Client: What chemical problem does this site pose? The target is a bacterial HTH ArsR-type domain-containing protein, with this sequence: MDPWVFERAARVIRVLGHPLRLRILESLEIGERNVADLQDELEANQAVISQQLAILRAEDVVAARRDGPRGYYRIIEPKVSHILDCIRQCDLPGRNDLIPLAGLAVLGAGVGDRSDGPDGPPGRRPHP

The starting nanobody, numbered sequentially along its chain, is: EVQLVESGGGLVQAGGSLRLSCVASGINVETNTLAWYRQPPGNERDWVATILRERIGYADSVKGRFTVSRDNAKNTLYLQMNSLEPEDTATYYCWDLYSGIWGQGTLVTVSS

A model of the two together, with the target as the first chain:
């Protein structure tokens, strides 16, 4: 594999390693948003949102376009969609390990309560 | 490889309706994040709508008038445009987030 591919992937992963940036990207996944939209949806300070968008833009994860006085953002890094899909499918053990078998259901161990089938449970579980 | 082909554009009177198609190959419209954009003459591309599985988002300017749908068997994305206004005049593009590929565009002209 080309070393440049690893360098780019590492930068993308590093930039996505922040909860607020992940929430911003999830919001942008279904449409373009300006800062005010993101502030309202995420209930976050406008200055903080703007700074996180600048970080994402500097790494070419999002792009901005102008619509009059407003800047609108969209995702331009295809890996974001793949990573968000992975996160939605991730069956992490919770602090409450009452369902330790969730991961086994994915492997067909005969006891899982979740699987990577075509139609997943509510939320963002389903993945092609 | 990945190819998106828009069609269905044309000349329509204000108040009219038009349905655009985007036939995809090399990707799966059922599972991919796909979007419609439009470029009015002399302007930048504007976001119109996005579909990700069962989730659909619309720009405020088209909400209630435009509807996105798809036919998984034909691997085709649709944009139903109702109550068209002259301001809707633009070249319409479909876009796939996974590949970053744009279609070639289809021109919609709305006359008064």
């Amino acid at each position: 594999m080309d070393p440049w591919v690893f360098e780019r992937a590492a930068r993308v992963i590093r930039v996505l390693g922040h909860p607020l940036r992940l929430r911003i990207l999830e919001s942008l996944e279904i449409g373009e948003r300006n800062v005010a939209d993101l502030q309202d949806e995420l209930e976050a300070n406008q200055a903080v949102i703007s700074q996180q968008l600048a970080i994402l833009r500097a790494e070419d994860v999002v792009a901005a376009r102008r619509d009059g006085p407003r800047g609108y953002y969209r995702i331009i890094e295809p890996k974001v969609s793949h990573i968000l899909d992975c996160i939605r499918q991730c069956d992490l053990p919770g602090r409450n390990d009452l369902i330790p078998l969730a991961g086994l259901a994915v492997l067909g161990a005969g006891v899982g309560d979740r699987s990577d089938g075509p139609d997943g449970p509510p939320g963002r579980r389903p993945h092609p | 490889e990945v190819q998106l082909v828009e069609s269905g554009g044309g000349l329509v009177q204000a108040g009219g309706s038009l349905r655009l198609s985007c036939v995809a190959s090399g990707i799966n419209v059922e599972t991919n994040t796909l979007a419609w954009y439009r470029q009015p003459p002399g302007n930048e591309r504007d976001w119109v709508a996005t579909i990700l599985r069962e989730r659909i988002g619309y720009a405020d300017s088209v909400k209630g008038r435009f509807t996105v749908s798809r036919d998984n068997a034909k691997n085709t994305l649709y944009l139903q445009m109702n109550s068209l206004e002259p301001e809707d005049t633009a070249t319409y593009y479909c876009w796939d987030l996974y590949s970053g590929i744009w279609g070639q565009g289809t021109l919609v002209t709305v006359s008064s």

Consultant: It mixes opposite charges with hydrophobic side chains. The target's helices present acidic Glu29 and Asp85, basic Arg88 and nonpolar Ile30, while a strand adds Ile75, so a binder must cover greasy surfaces without stranding charges. Every structure and every change in binding here comes from a prediction model, not from measurement.

Client: What happens with Gly57→Arg in the binder's CDR2 and Tyr98→Arg in CDR3?

Consultant: The design is a better predicted binder and becomes the parent, the basis for further replacements. Gly57 only grazed the target's Ile30; arginine lies against Ile30 and Arg33, despite the latter's like charge, and hydrogen-bonds to the Ser27 backbone. Tyr98 touched the target's Ser81 and His82 and hydrogen-bonded to Asp85. Arg98 keeps the His82 contact, hydrogen-bonds to Ser81 and forms a salt bridge with Asp85. Either arginine could account for the gain.

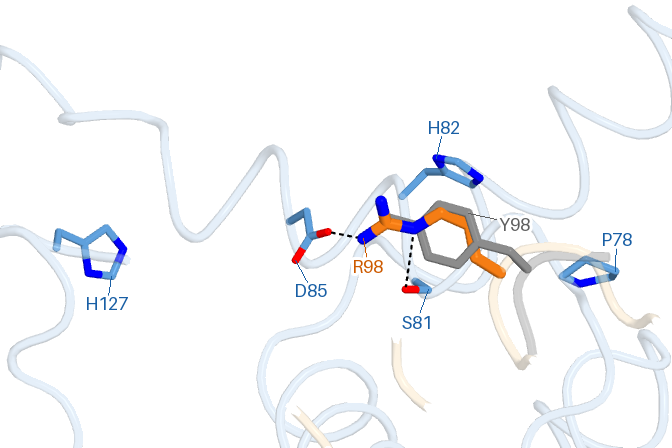
Tyr98→Arg near the target's Ser81, His82 and Asp85, with the old side chain gray, the new one orange and target residues blue. These views use one predicted model apiece and draw its polar contacts as dashes; only those that persist from model to model count as bonds in the text.

Client: How about Leu52→Lys in CDR2 with Leu97→Ile in CDR3?

Consultant: Predicted binding is weaker. Leu52 rested against the target's Glu29; lysine adds contact with Ile30 and salt bridges to Glu29 and Asp85, but approaches positive Arg88. Leu97 reached the target's Glu29, Ile75 and Ser81, whereas isoleucine keeps only Ile75. Repulsion or lost packing may outweigh the new bridges and an added hydrogen bond from the binder's Arg98 to His82.

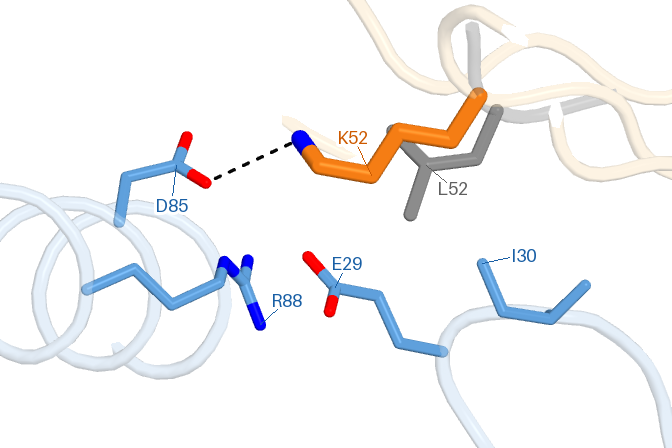
Leu52→Lys with the target's Glu29, Ile30, Asp85 and Arg88.

Client: And Leu52→Trp with Arg98→Leu?

Consultant: This is a far poorer predicted binder, with no dependable placement on the target. Leucine cannot reproduce Arg98's bonds to the target's Ser81 and Asp85, and tryptophan may crowd the space beside Glu29. Both explanations are inferred from the parent.

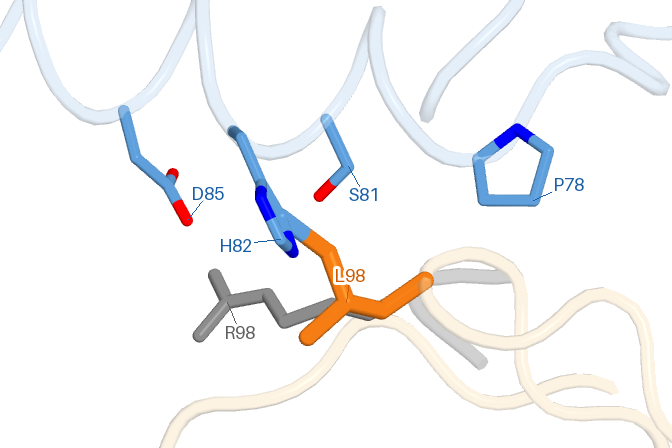
Arg98→Leu with the target's Pro78, Ser81, His82 and Asp85.

Client: What does Arg57→Trp do alone?

Consultant: Predicted binding is much weaker, and the complex becomes uncertain. Flexible arginine reached the target's Ser27 backbone past Ile30 and Arg33. Since the starting design docked with glycine here, the rigid ring's bulk may matter more than the loss of that hydrogen bond.

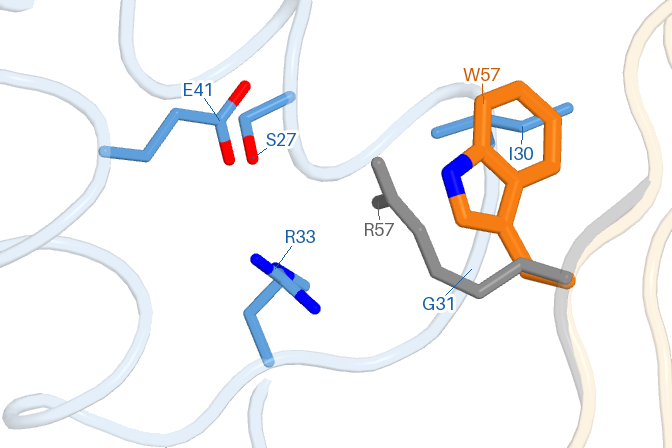
Arg57→Trp laid onto the parent's pose, near the target's Ser27, Ile30 and Arg33.

Client: Suppose Thr33→Tyr in CDR1 accompanies Arg98→Leu?

Consultant: The pair makes a much poorer predicted binder, without a convincing pose. A large ring replaces a small threonine that sat against the target's Glu29, and the salt bridge to Asp85 is again impossible. Their effects cannot be separated.

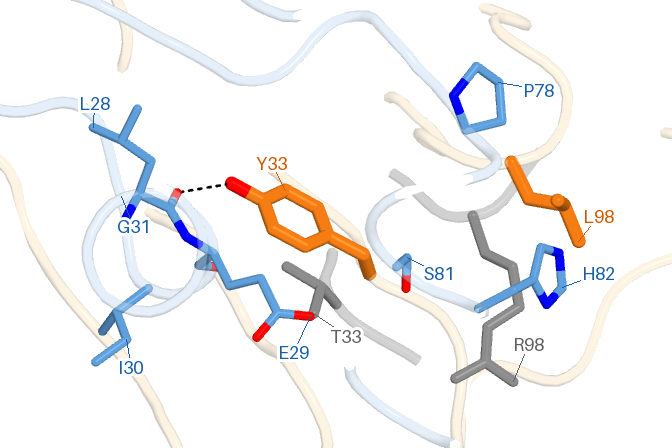
Thr33→Tyr and Arg98→Leu near the target's Glu29, Ile30, Ser81 and His82.

Client: What about Thr33→Val?

Consultant: Predicted binding is stronger, and Val33 joins the parent. Both residues lie against the target's Glu29, so the contacts do not explain the gain. Valine keeps threonine's shape but swaps a hydroxyl for a methyl, which may suit the nonpolar stem of the glutamate.

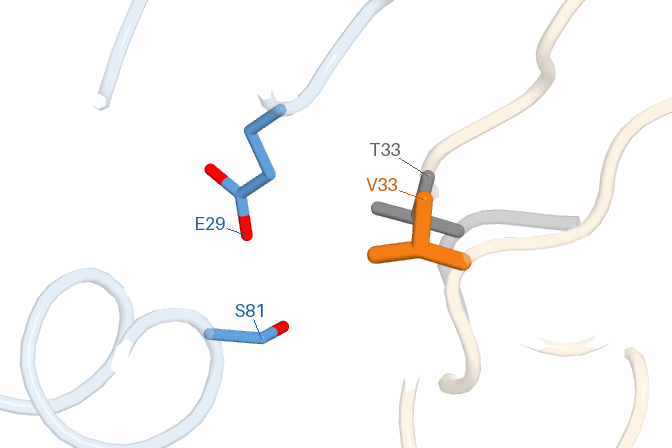
Thr33→Val with the target's Glu29 and Ser81.

Client: How does Thr50→Met in CDR2 fare with Arg98→His?

Consultant: It is a far poorer predicted binder, and no reliable arrangement emerges. Thr50 sat against the target's Ile30, where methionine may be too long. Histidine, shorter than arginine and usually neutral, is unlikely to preserve the bridge to Asp85. Either could be responsible.

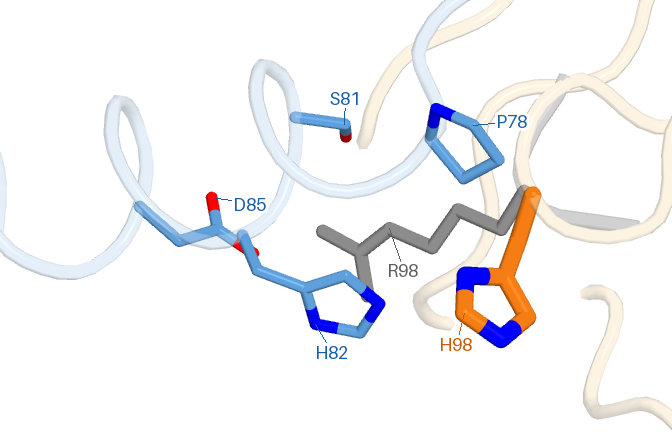
Arg98→His laid onto the parent's pose, near the target's Ser81, His82 and Asp85.

Client: What if CDR3 takes Leu97→Arg and Arg98→Asn?

Consultant: Predicted binding is far weaker, with the docking unresolved. Charge arrives where leucine covered the target's Ile75 and Ser81, and leaves the position that paired with Asp85. An arginine one residue earlier apparently cannot make up for that loss.

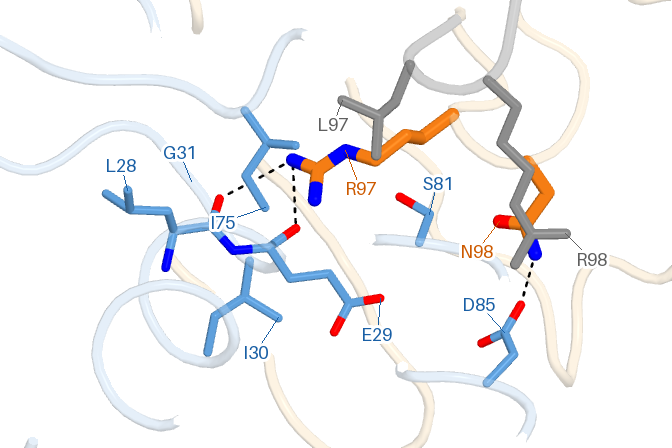
Leu97→Arg and Arg98→Asn near the target's Glu29, Ile75, Ser81 and Asp85.

Client: And Thr50→Ser with Ile51→Met, both in CDR2?

Consultant: That design is a poorer predicted binder. Serine still meets the target's Ile30, and neither residue at 51 holds a steady contact. The binder's Tyr37 and Leu97 even gain contacts with the target's Arg74 and Glu29, respectively. Losing threonine's methyl may loosen the fit, or methionine may disturb the loop.

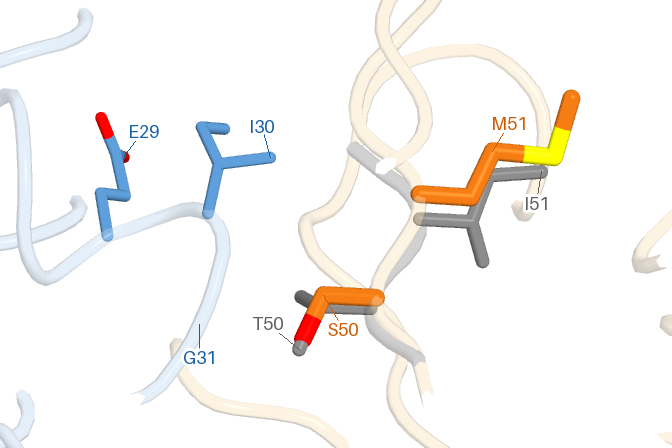
Thr50→Ser and Ile51→Met near the target's Glu29, Ile30 and Gly31.

Client: What comes of Thr50→Ile by itself?

Consultant: Predicted binding becomes much weaker, and the model cannot place the nanobody with confidence. Isoleucine might seem a natural partner for the target's Ile30, but it is larger than threonine and lacks the hydroxyl. Together with the serine and methionine designs, this suggests a tight space that threonine fits well.

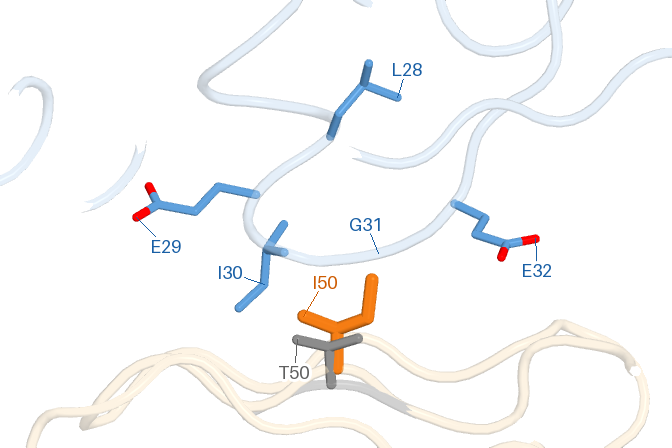
Thr50→Ile laid onto the parent's pose, near the target's Glu29, Ile30 and Gly31.

Client: How about Leu52→Arg with Leu97→Glu?

Consultant: The result is a much poorer predicted binder, lacking a trustworthy pose. Both nonpolar contacts become charged. Arginine could meet the target's Arg88 as well as Glu29, while glutamate would face hydrophobic Ile75 with acidic Glu29 nearby. Either mismatch is plausible.

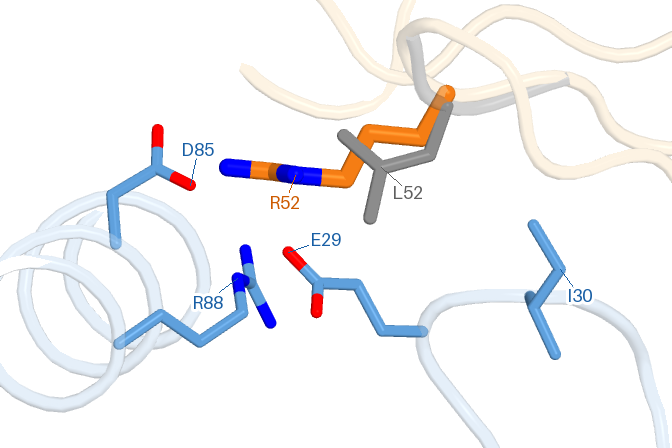
Leu52→Arg laid onto the parent's pose, with the target's Glu29, Ile30, Asp85 and Arg88.

Client: What about Leu52→Val and Ile56→Val in CDR2?

Consultant: Predicted binding is weaker. Val52 keeps the target's Glu29 and adds Ile30, while Val56 loses isoleucine's faint touch on Ile30. The binder's Arg53 also gains a salt bridge to Asp85. The contacts give no clear reason for the decline, though smaller side chains may fill the interface less well.

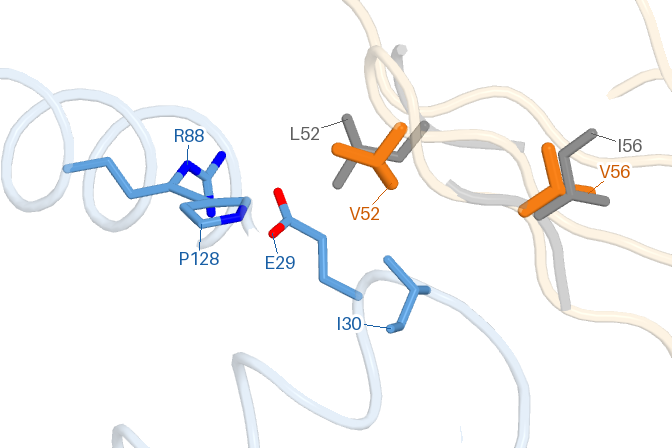
Leu52→Val and Ile56→Val near the target's Glu29, Ile30 and Arg88.

Client: And Asn32→His in CDR1 with Arg53→Ser in CDR2?

Consultant: This is a better predicted binder, and both replacements enter the parent. Neither position contacts the target steadily before or after, although Arg53 bridged to Asp85 in the starting design. Elsewhere, the binder's Leu52 gains contact with Ile30, Leu97 with Glu29, and Arg98 forms a salt bridge to Glu29. The effect is presumably indirect, perhaps through loop shape, and cannot be assigned to one replacement.

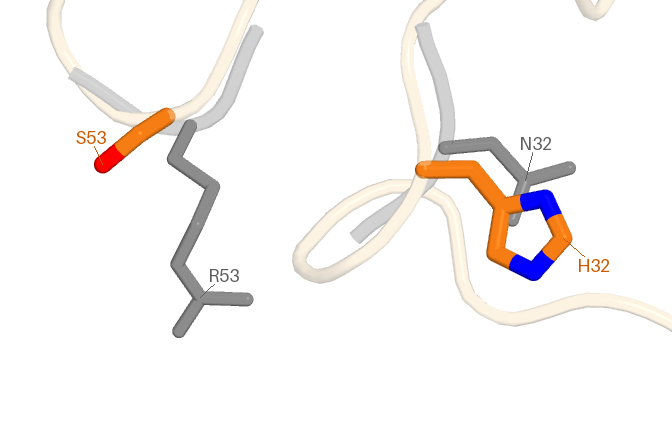
Arg53→Ser and Asn32→His, with no target residue close enough to be drawn.

Client: What follows from Val33→Gln with Gly100→Ser in CDR3?

Consultant: Predicted binding is far weaker. Glutamine keeps contact with the target's Glu29 and hydrogen-bonds to its backbone, while position 100 still only brushes Pro78. However, the binder's Leu97 and Arg98 both lose Glu29, and Arg98 trades a backbone hydrogen bond with His82 for one with Ser81. The longer glutamine may displace CDR3, or the loop may need glycine's flexibility.

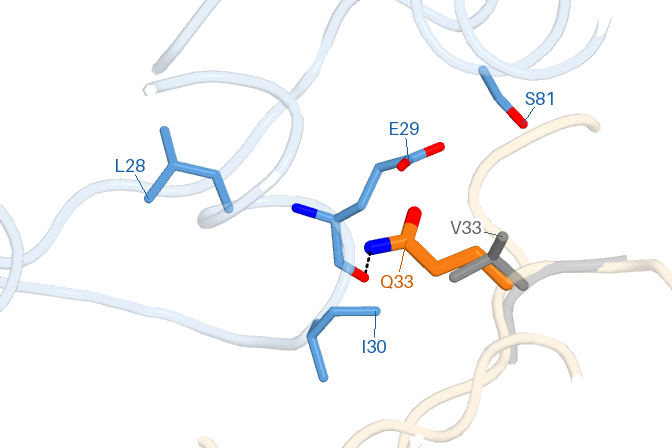
Val33→Gln near the target's Glu29, Ile30 and Ser81.

Client: How does Glu54→Asp in CDR2 do with Leu97→Met?

Consultant: Predicted binding is essentially unchanged, and the parent stays. Neither acid at 54 has a steady target contact. Methionine covers the target's Glu29, Ile75 and Ser81 just as leucine does, consistent with their similar size and nonpolar character.

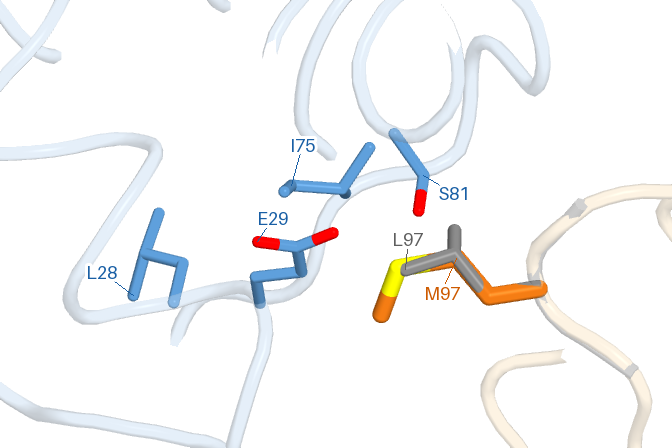
Leu97→Met with the target's Leu28, Glu29, Ile75 and Ser81.

Client: And Arg55→Tyr in CDR2 with Leu97→Trp?

Consultant: It is a far poorer predicted binder, with no settled position on the target. Arg55 lay against the target's Ile30, and Leu97 fitted among Glu29, Ile75 and Ser81. Either rigid ring may be too bulky for its place.

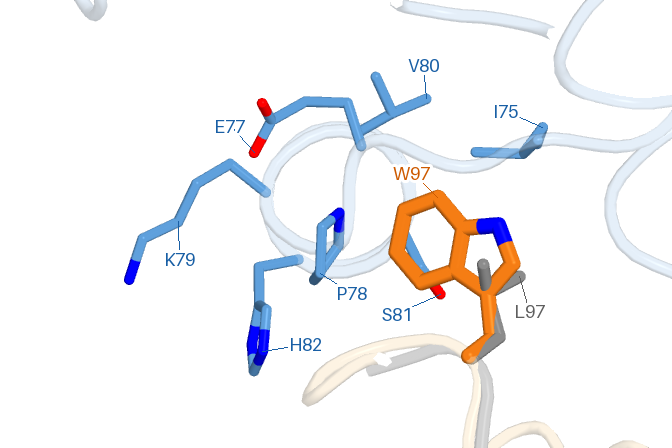
Leu97→Trp laid onto the parent's pose, near the target's Ile75, Pro78 and Ser81.

Client: Which design comes out best overall?

Consultant: The one carrying Asn32→His, Thr33→Val, Arg53→Ser, Gly57→Arg and Tyr98→Arg. It is a far better predicted binder than the start, although its modelled interface is only moderately confident. Its sequence is: EVQLVESGGGLVQAGGSLRLSCVASGINVETHVLAWYRQPPGNERDWVATILSERIRYADSVKGRFTVSRDNAKNTLYLQMNSLEPEDTATYYCWDLRSGIWGQGTLVTVSS

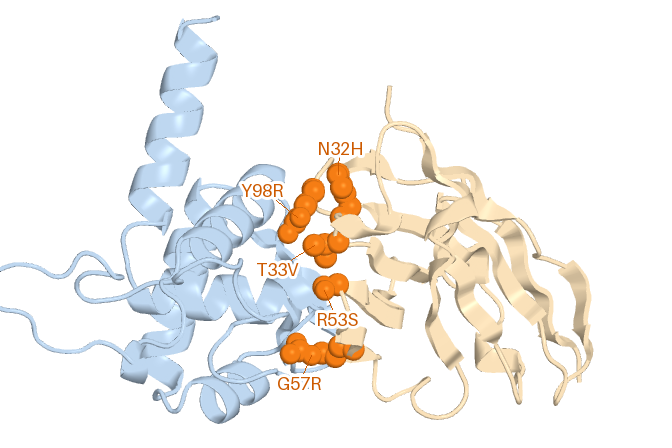
The whole final complex, target pale blue and binder pale orange, with side chains that differ from the start as orange spheres.

Client: So what does this target want from a binder?

Consultant: The predictions favor modest side chains around the target's Glu29, Ile30 and Ile75: valine at binder position 33, threonine at 50, leucine at 52, and leucine or methionine at 97. Around these, they favor Arg57 reaching the target's Ser27 backbone, Arg55 lying against Ile30, and Arg98 bridging Glu29 and Asp85. His32 and Ser53 are favored as a pair, without direct contact. The framework contributes too, though it is never varied: Tyr37 hydrogen-bonds to the target's Glu32, Asp46 pairs with Arg65, and Trp47 covers Gly31 and Glu32.

The clearest things to avoid are isoleucine at 50 and tryptophan at 57, each tested alone. Paired replacements also argue, less firmly, against large rings at 33, 52, 55 or 97, charge at 52 or 97, and giving up Arg98. An extra salt bridge or hydrogen bond does not guarantee stronger predicted binding here, where a close fit appears to matter as much.